Designing a minibinder against a DUF2188 domain-containing protein

The starting design was a helical minibinder of 75 residues, set against a DUF2188 domain-containing protein from Cellulomonadaceae. All structures and outcomes described here are a model's predictions, plausible but never measured.

Target sequence: MVQVHTVYEAYTWRNMVDGLQQGTPWTSRTTAVAEGRAIAIELACEHSVHDVDGSVLERRDYGAAEPGVWPGAMRYTA

Starting binder sequence: SLEELAEKAVEIFAKTGDPEYETAAIALFRFAQKNGLSLELVQKIISSFEKEIKNGMSAEDFAKELRKFKAKVLQ

In silico complex, binder last:
Amino acid sequence: MVQVHTVYEAYTWRNMVDGLQQGTPWTSRTTAVAEGRAIAIELACEHSVHDVDGSVLERRDYGAAEPGVWPGAMRYTA
Amino acid sequence: SLEELAEKAVEIFAKTGDPEYETAAIALFRFAQKNGLSLELVQKIISSFEKEIKNGMSAEDFAKELRKFKAKVLQ
């Protein structure tokens, strides 16, 4: 099962998929979370955000999301 | 730096309260890295969209304009 984990590691916020870093290590949590969300939407999978102490701050499943929750313009073709 | 620009853009678009804008901003940054777009070009694009969002550009129109831009770059 594929999941995107936004984590704090080595003084940066980064996104992990299957234990591999995806994208960029960011100093800003907000920016890293935005990237993790974009990846999870693209992969149609769960996105979880982990605080520095390991607790889960946010979790959202983009594989179970109803199509009407995200407007048709949510297709990110960056 | 490109990272500083991306963080600034996400911060600006997060103020809209609609996650579509901030997600699209980071997608533009990832596109720019992948295709080797110059920092100057990315900064101009972000500044242009900042102005249009301030003037009432909808999330739908924002997504359309991003798709047009990406298509133009890729040809």

The binder sat on the target through its first two helices. From helix 1, Glu3 and Ala6 lay against the target's Trp26, and Val10 against its Thr31. In helix 2, Thr23 met the target's Ala38, Ile26 rested on its Trp26, Ala34 and Glu35, and Glu20, Ala24 and Ala27 gathered around its Tyr76. The binder's Glu22 formed a salt bridge with the target's Arg37, while Arg30 formed one with the target's Glu35 and leaned on its Ile39.

The first trial was E20Y/R30Y, and predicted recognition of the target was poorer than in the starting design. The variant could not be placed reliably. Tyrosine at binder position 30 cannot keep the salt bridge to the target's Glu35, but position 20, beside the target's Tyr76, changed too, so either substitution could have been responsible.

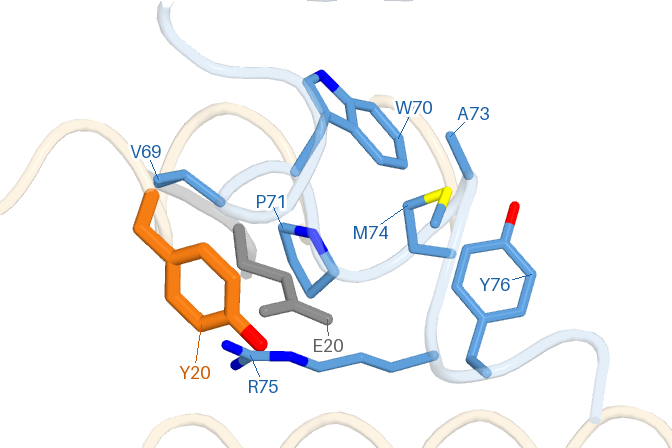
E20Y near the target's Trp70, Pro71 and Tyr76, with the old side chain in gray, the new one in orange and target residues in blue. In every panel, a dashed line is a polar contact in that particular model; the text follows the consensus of the predictions, so the two can differ.

E7R/A63K came out behind the starting design in the model. The binder's Glu7 had only grazed the target's Thr27, Ser28 and Thr31, and Ala63 in helix 4 had no lasting contact. Both substitutions added positive charge and length, but without a trustworthy pose their effects could not be traced.

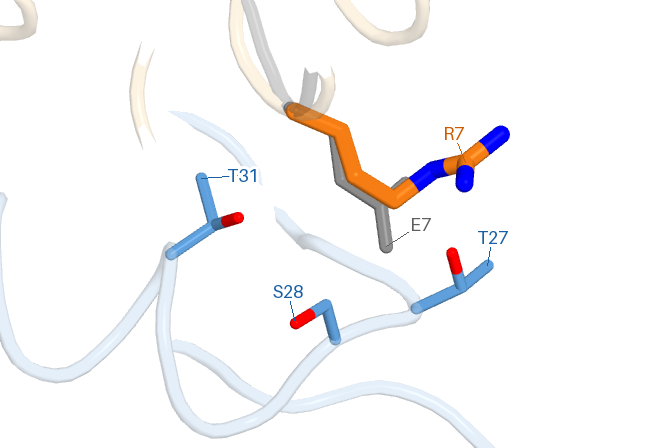
E7R beside the target's Thr27, Ser28 and Thr31.

With V10L, predicted binding went down. The binder's Val10 had fitted against the target's Thr31, and the leucine variant had no dependable pose. Leucine reaches farther from the backbone, which suggests that this spot had little room to spare.

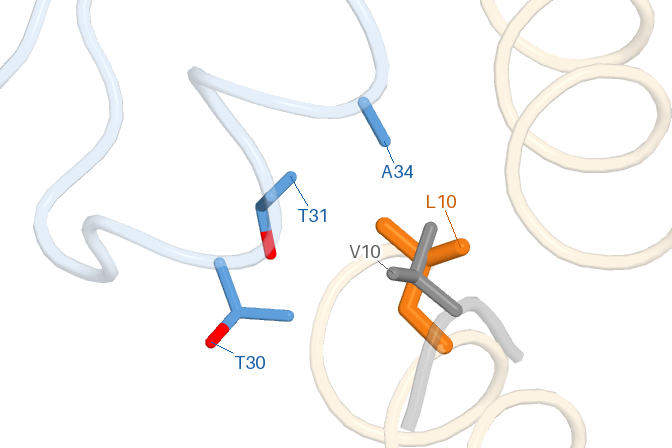
V10L beside the target's Thr30, Thr31 and Ala34.

Checked in silico, A27L/E60D looked like a wash. The binder's Ala27 had touched the target's Tyr76, while Glu60 made no steady contact. The variant's placement was uncertain, so it was unclear whether the larger hydrophobic side chain found a partner. The pair was not kept.

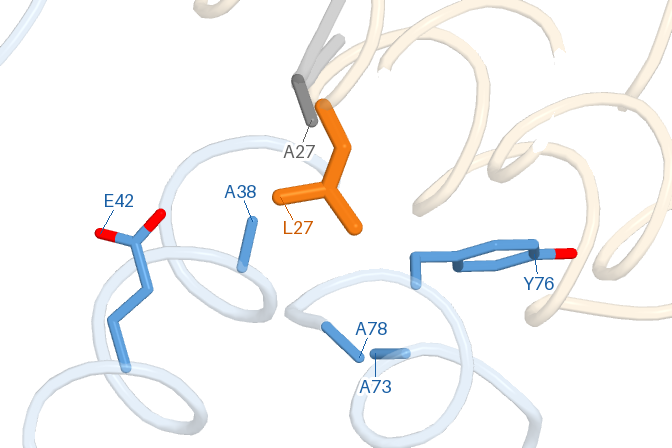
A27L among the target's Ala38, Glu42 and Tyr76.

The binder bearing E3V/T23L was predicted to perform much like the starting design. Val3 lay on the target's Trp26 as the glutamate had, and Leu23 reached beyond the target's Ala38 to its Arg37, Ile41 and Trp70. The binder's Glu7 and Glu11 gained contacts with the target's Thr27, Ser28 and Thr30, but Ile26 left the target's Trp26. Gains and losses may have cancelled, and the starting design remained the best design so far.

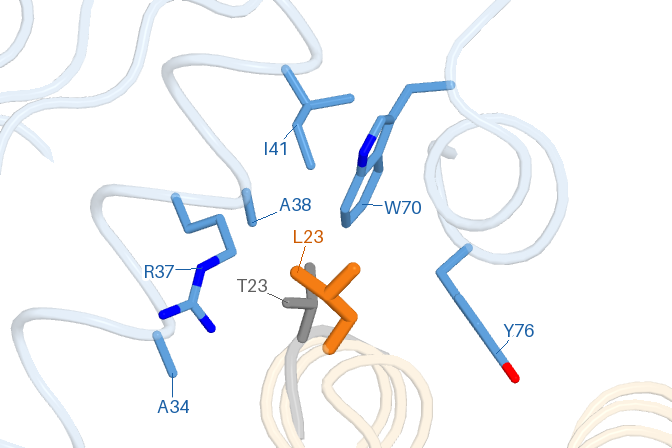
T23L with the target's Arg37, Ala38, Ile41 and Trp70.

In the R30Q variant, modelled recognition was poorer than in the starting design, and no clear pose emerged. Glutamine can still form hydrogen bonds, but it is shorter than arginine and uncharged. This lone substitution suggested that the binder relied on Arg30's salt bridge to the target's Glu35, its packing against the target's Ile39, or both.

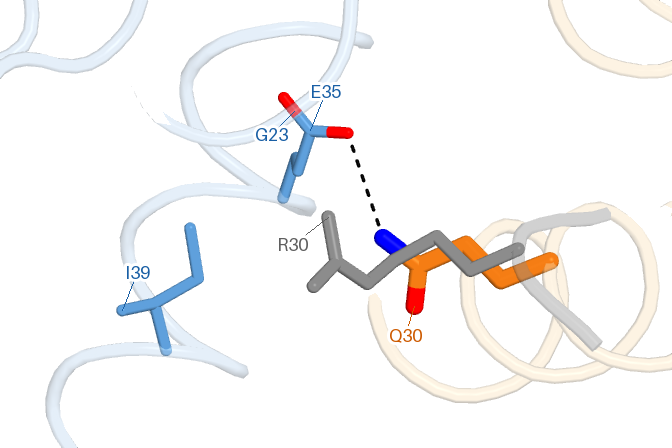
R30Q near the target's Gly23, Glu35 and Ile39.

E20A came out ahead of the starting design in the prediction. Where the glutamate had lain against the target's Tyr76, the alanine met its Pro71 and Met74. The binder's Glu22 picked up the target's Ala34, and Ala24 drew away from the target's Tyr76. A carboxylate is costly to shield from water, so removing one from these largely nonpolar surroundings probably helped. E20A became the best design so far.

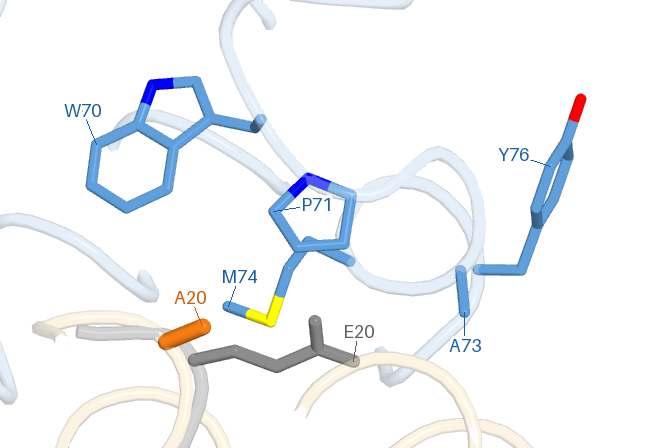
E20A with the target's Trp70, Pro71, Met74 and Tyr76.

With E22D/R30L, computed binding fell far below that of the best design so far, and the pose was unreliable. Both substitutions altered salt bridges. Aspartate shortened the binder's reach toward the target's Arg37, and leucine removed the charge facing the target's Glu35. The result agreed with R30Q, though the loss could not be divided between the positions.

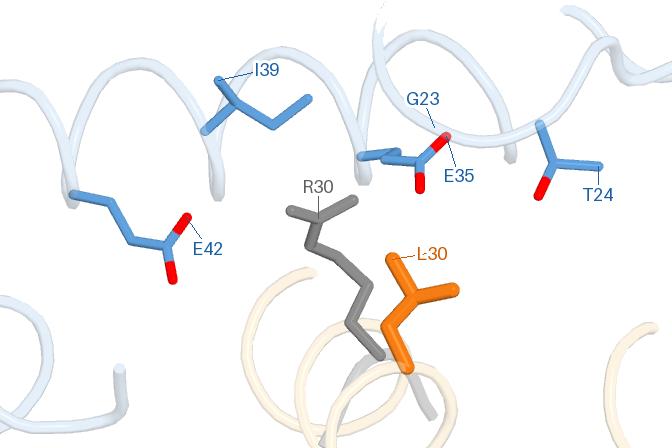
R30L near the target's Glu35 and Ile39, with the variant laid onto the earlier design's pose.

E7D looked like a downgrade in silico. In the best design so far, the binder's Glu7 lay against the target's Trp26 and Thr31 and made hydrogen bonds to its Thr27 and the backbone of its Ser28. The aspartate variant had no convincing placement. Aspartate keeps the charge but is one carbon shorter, so reach to this loop probably mattered.

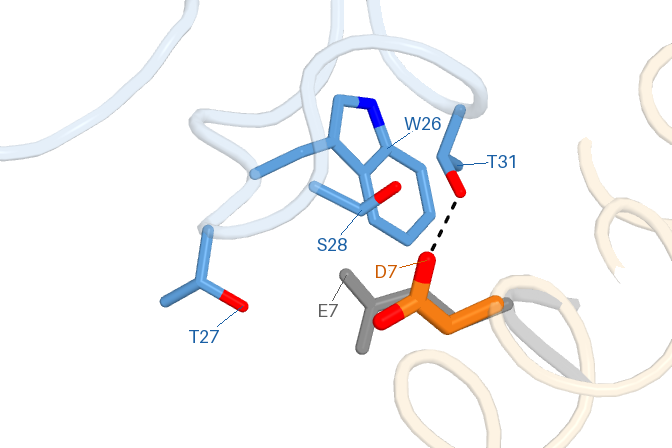
E7D beside the target's Trp26, Thr27, Ser28 and Thr31.

The binder bearing F29Y performed about like the best design so far in the model. Its Phe29 had lacked a regular partner, whereas the tyrosine hydrogen-bonded to the target's Thr24 and rested on its Trp26. These new contacts brought no evident gain, perhaps because a bond to the target merely replaced one to water. The phenylalanine stayed.

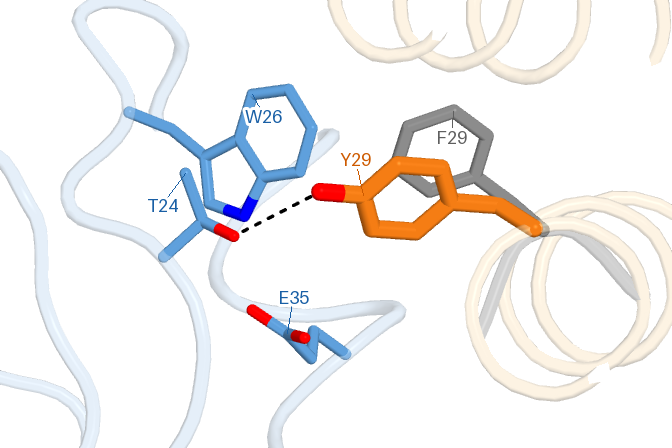
F29Y with the target's Thr24, Trp26 and Glu35.

In the A6V/E7R variant, predicted recognition was far poorer than in the best design so far. No reliable pose was found. Valine added bulk where the binder's Ala6 sat against the target's Trp26, and arginine replaced Glu7's hydrogen-bond acceptors with donors. Either change might have disrupted the fit to this loop.

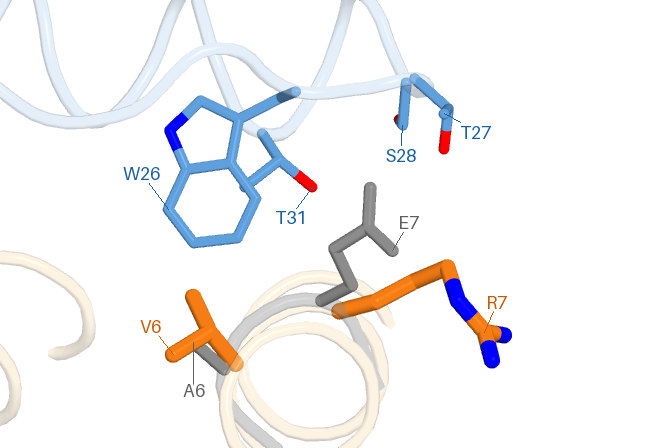
A6V and E7R near the target's Trp26, Thr27, Ser28 and Thr31.

A24E/F29A came out far behind the best design so far in the computation. Neither binder residue had held a steady target contact, and the variant could not be positioned with confidence, so contacts did not explain the result. A new charge near the target's Met74 and Tyr76, or the loss of an aromatic ring that supported the binder's fold, were possible causes.

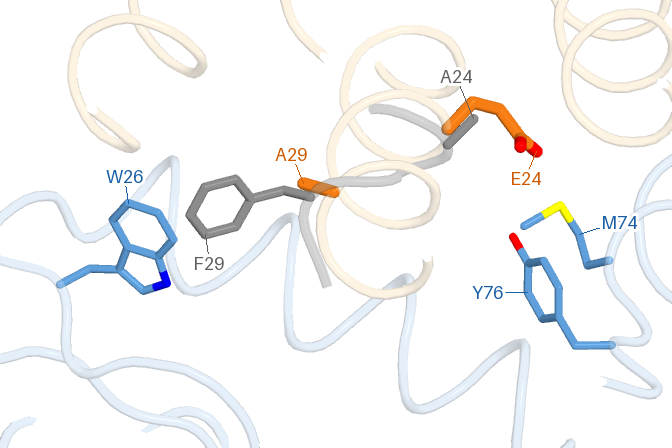
A24E and F29A with the target's Trp26, Met74 and Tyr76.

With E7L/E60S, expected binding went down sharply, and the pose was again uncertain. The binder's Glu60 had only brushed the target's Ala73, while Glu7 had been hydrogen-bonded to the target's Thr27 and Ser28. A leucine side chain cannot make those bonds, so position 7 was the likelier cause, though it was not isolated here.

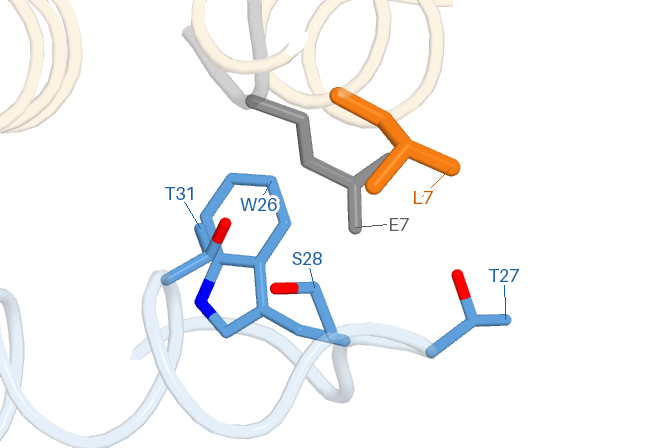
E7L beside the target's Trp26, Thr27, Ser28 and Thr31.

In silico, R67E/K70M looked about even with the best design so far. In helix 4, Arg67 had skimmed the target's Tyr76, and Lys70 had hydrogen-bonded to the backbone of the target's Thr77. The pose shifted, with Glu67 lying against the target's Arg75 and Tyr76, and Met70 against that same tyrosine. Trading a hydrogen bond for packing seemed to change little, and the pair was dropped.

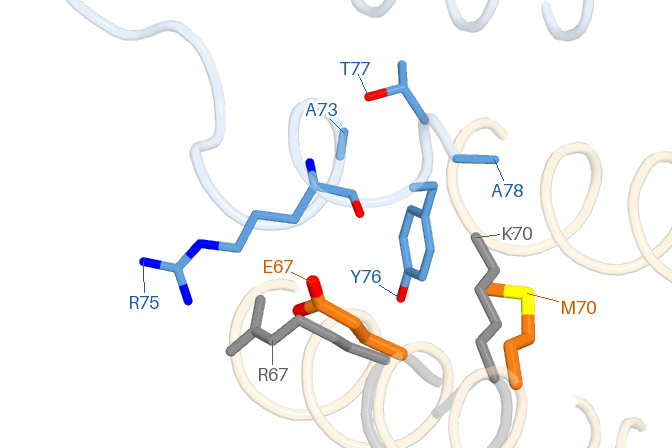
R67E and K70M near the target's Arg75, Tyr76 and Thr77.

The binder bearing V10T/A20M was predicted to outperform the best design so far. Its Val10 had lain against the target's Thr30 and Thr31. Threonine, similar in shape, kept the packing on Thr31 and added a hydrogen bond to it. Met20 exchanged the alanine's partners, the target's Pro71 and Met74, for the rings of its Trp70 and Tyr76, which suit a flexible nonpolar chain. The binder's Glu11 also gained a hydrogen bond to the target's Ser28 and contact with its Thr30. Either substitution could have contributed, and both were carried forward.

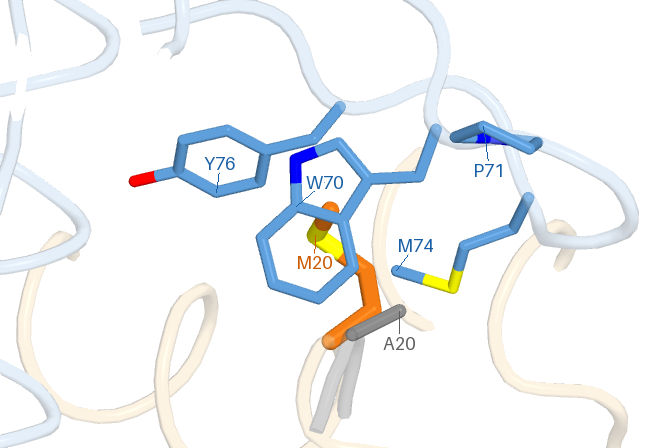
A20M with the target's Trp70, Pro71, Met74 and Tyr76.

In the E11K/P19Y variant, modelled recognition was far poorer than in the new best design so far. Lys11 lost the glutamate's hydrogen bond to the target's Ser28 and its contact with the target's Thr30. The binder's Pro19 had rested on the target's Trp70, whereas Tyr19 lay against the target's Arg37 and Arg60, hydrogen-bonding to the latter. Binder residues 20, 23 and 24 gained packing around the target's Trp70 and Pro71. The added contacts evidently did not compensate, but neither substitution could be blamed alone.

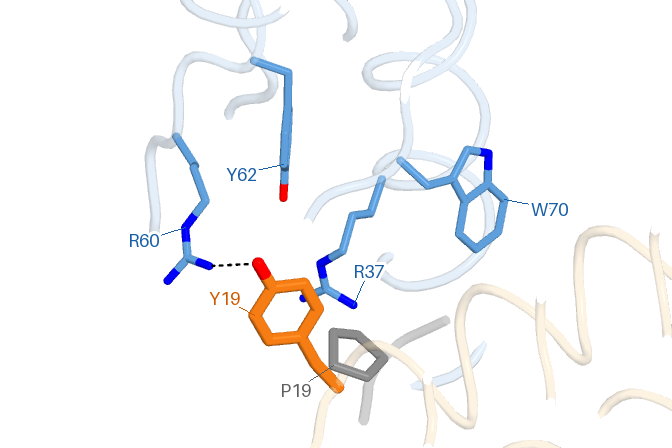
P19Y with the target's Arg37, Arg60, Tyr62 and Trp70.

A14V came out far behind the best design so far in the model. The binder's Ala14 had just reached the target's Thr30, and valine kept no steady contact. More tellingly, the binder's Glu7 and Glu11 both lost their hydrogen bonds to the target's Ser28. Valine is bulkier and less comfortable in a helix than alanine, and it may have nudged helix 1 out of position.

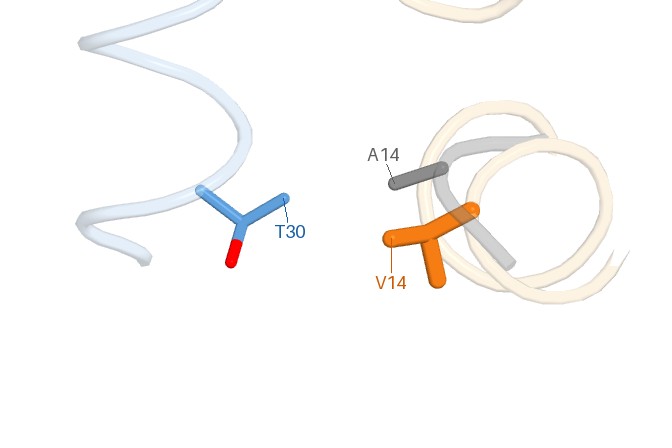
A14V beside the target's Thr30.

With A24L/A27M, predicted binding rose above that of the best design so far. Binder position 24 moved from the target's Tyr76 to its Trp70. Position 27, by then without a steady partner, reached the target's Ala38 and Ile41, and Met20 also came to rest on that isoleucine. The larger side chains probably filled out a shared hydrophobic patch, although their separate contributions were unknown. Both were kept.

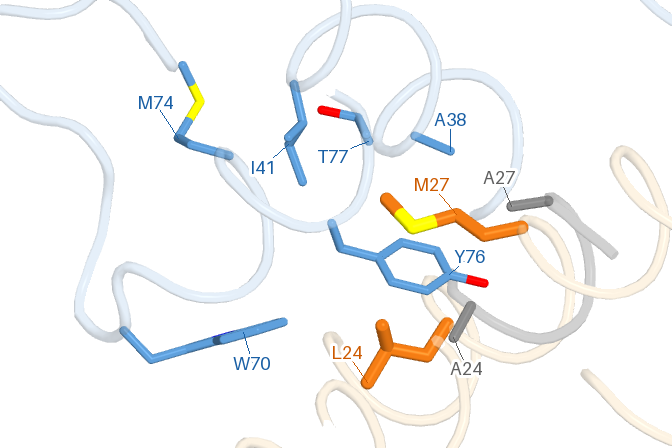
A24L and A27M with the target's Ala38, Ile41, Trp70 and Tyr76.

That variant was the best design overall. It differed from the start by V10T/E20M/A24L/A27M and was predicted to be far better, with a confidently modelled interface.

Final binder sequence: SLEELAEKATEIFAKTGDPMYETLAIMLFRFAQKNGLSLELVQKIISSFEKEIKNGMSAEDFAKELRKFKAKVLQ

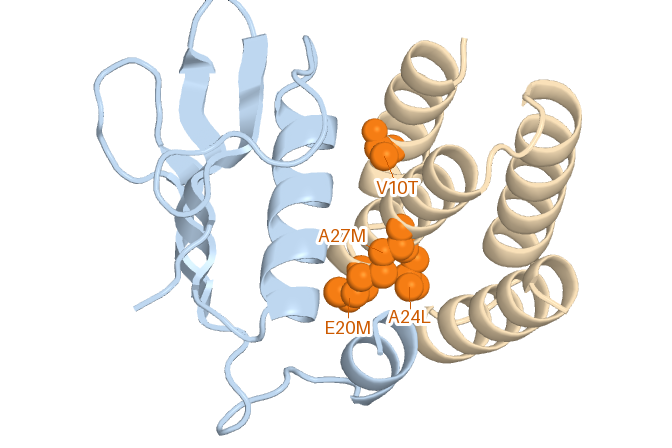
The final complex, with the target in pale blue, the binder in pale orange and the side chains that differ from the start as orange spheres.

At the target's loop from Trp26 to Ser28, and at nearby Thr31, the predictions favored a close, partly polar fit from binder helix 1. This meant full-length glutamate at position 7, with Glu11 also bonding to the loop, compact threonine at 10 and alanine at 14. Ala6, Ile26 and Phe29 lay against the target's Trp26. Shortening Glu7 or enlarging positions 10 and 14 was disfavored, as were the pairs that removed the negative charge at 7 or 11.

Along helix 2, the predictions favored arginine at 30, facing the target's Glu35 and Ile39, and every variant that replaced it fared worse. They also favored nonpolar side chains toward the target's Ala38, Ile41 and Trp70, supplied by Met20, Leu24 and Met27, with Thr23 hydrogen-bonding to the target's Arg37. Acidic side chains appeared best avoided at 20 and possibly at 24. Extra contacts alone, whether from tyrosine at 29 or from changes in helix 4, brought no predicted advantage.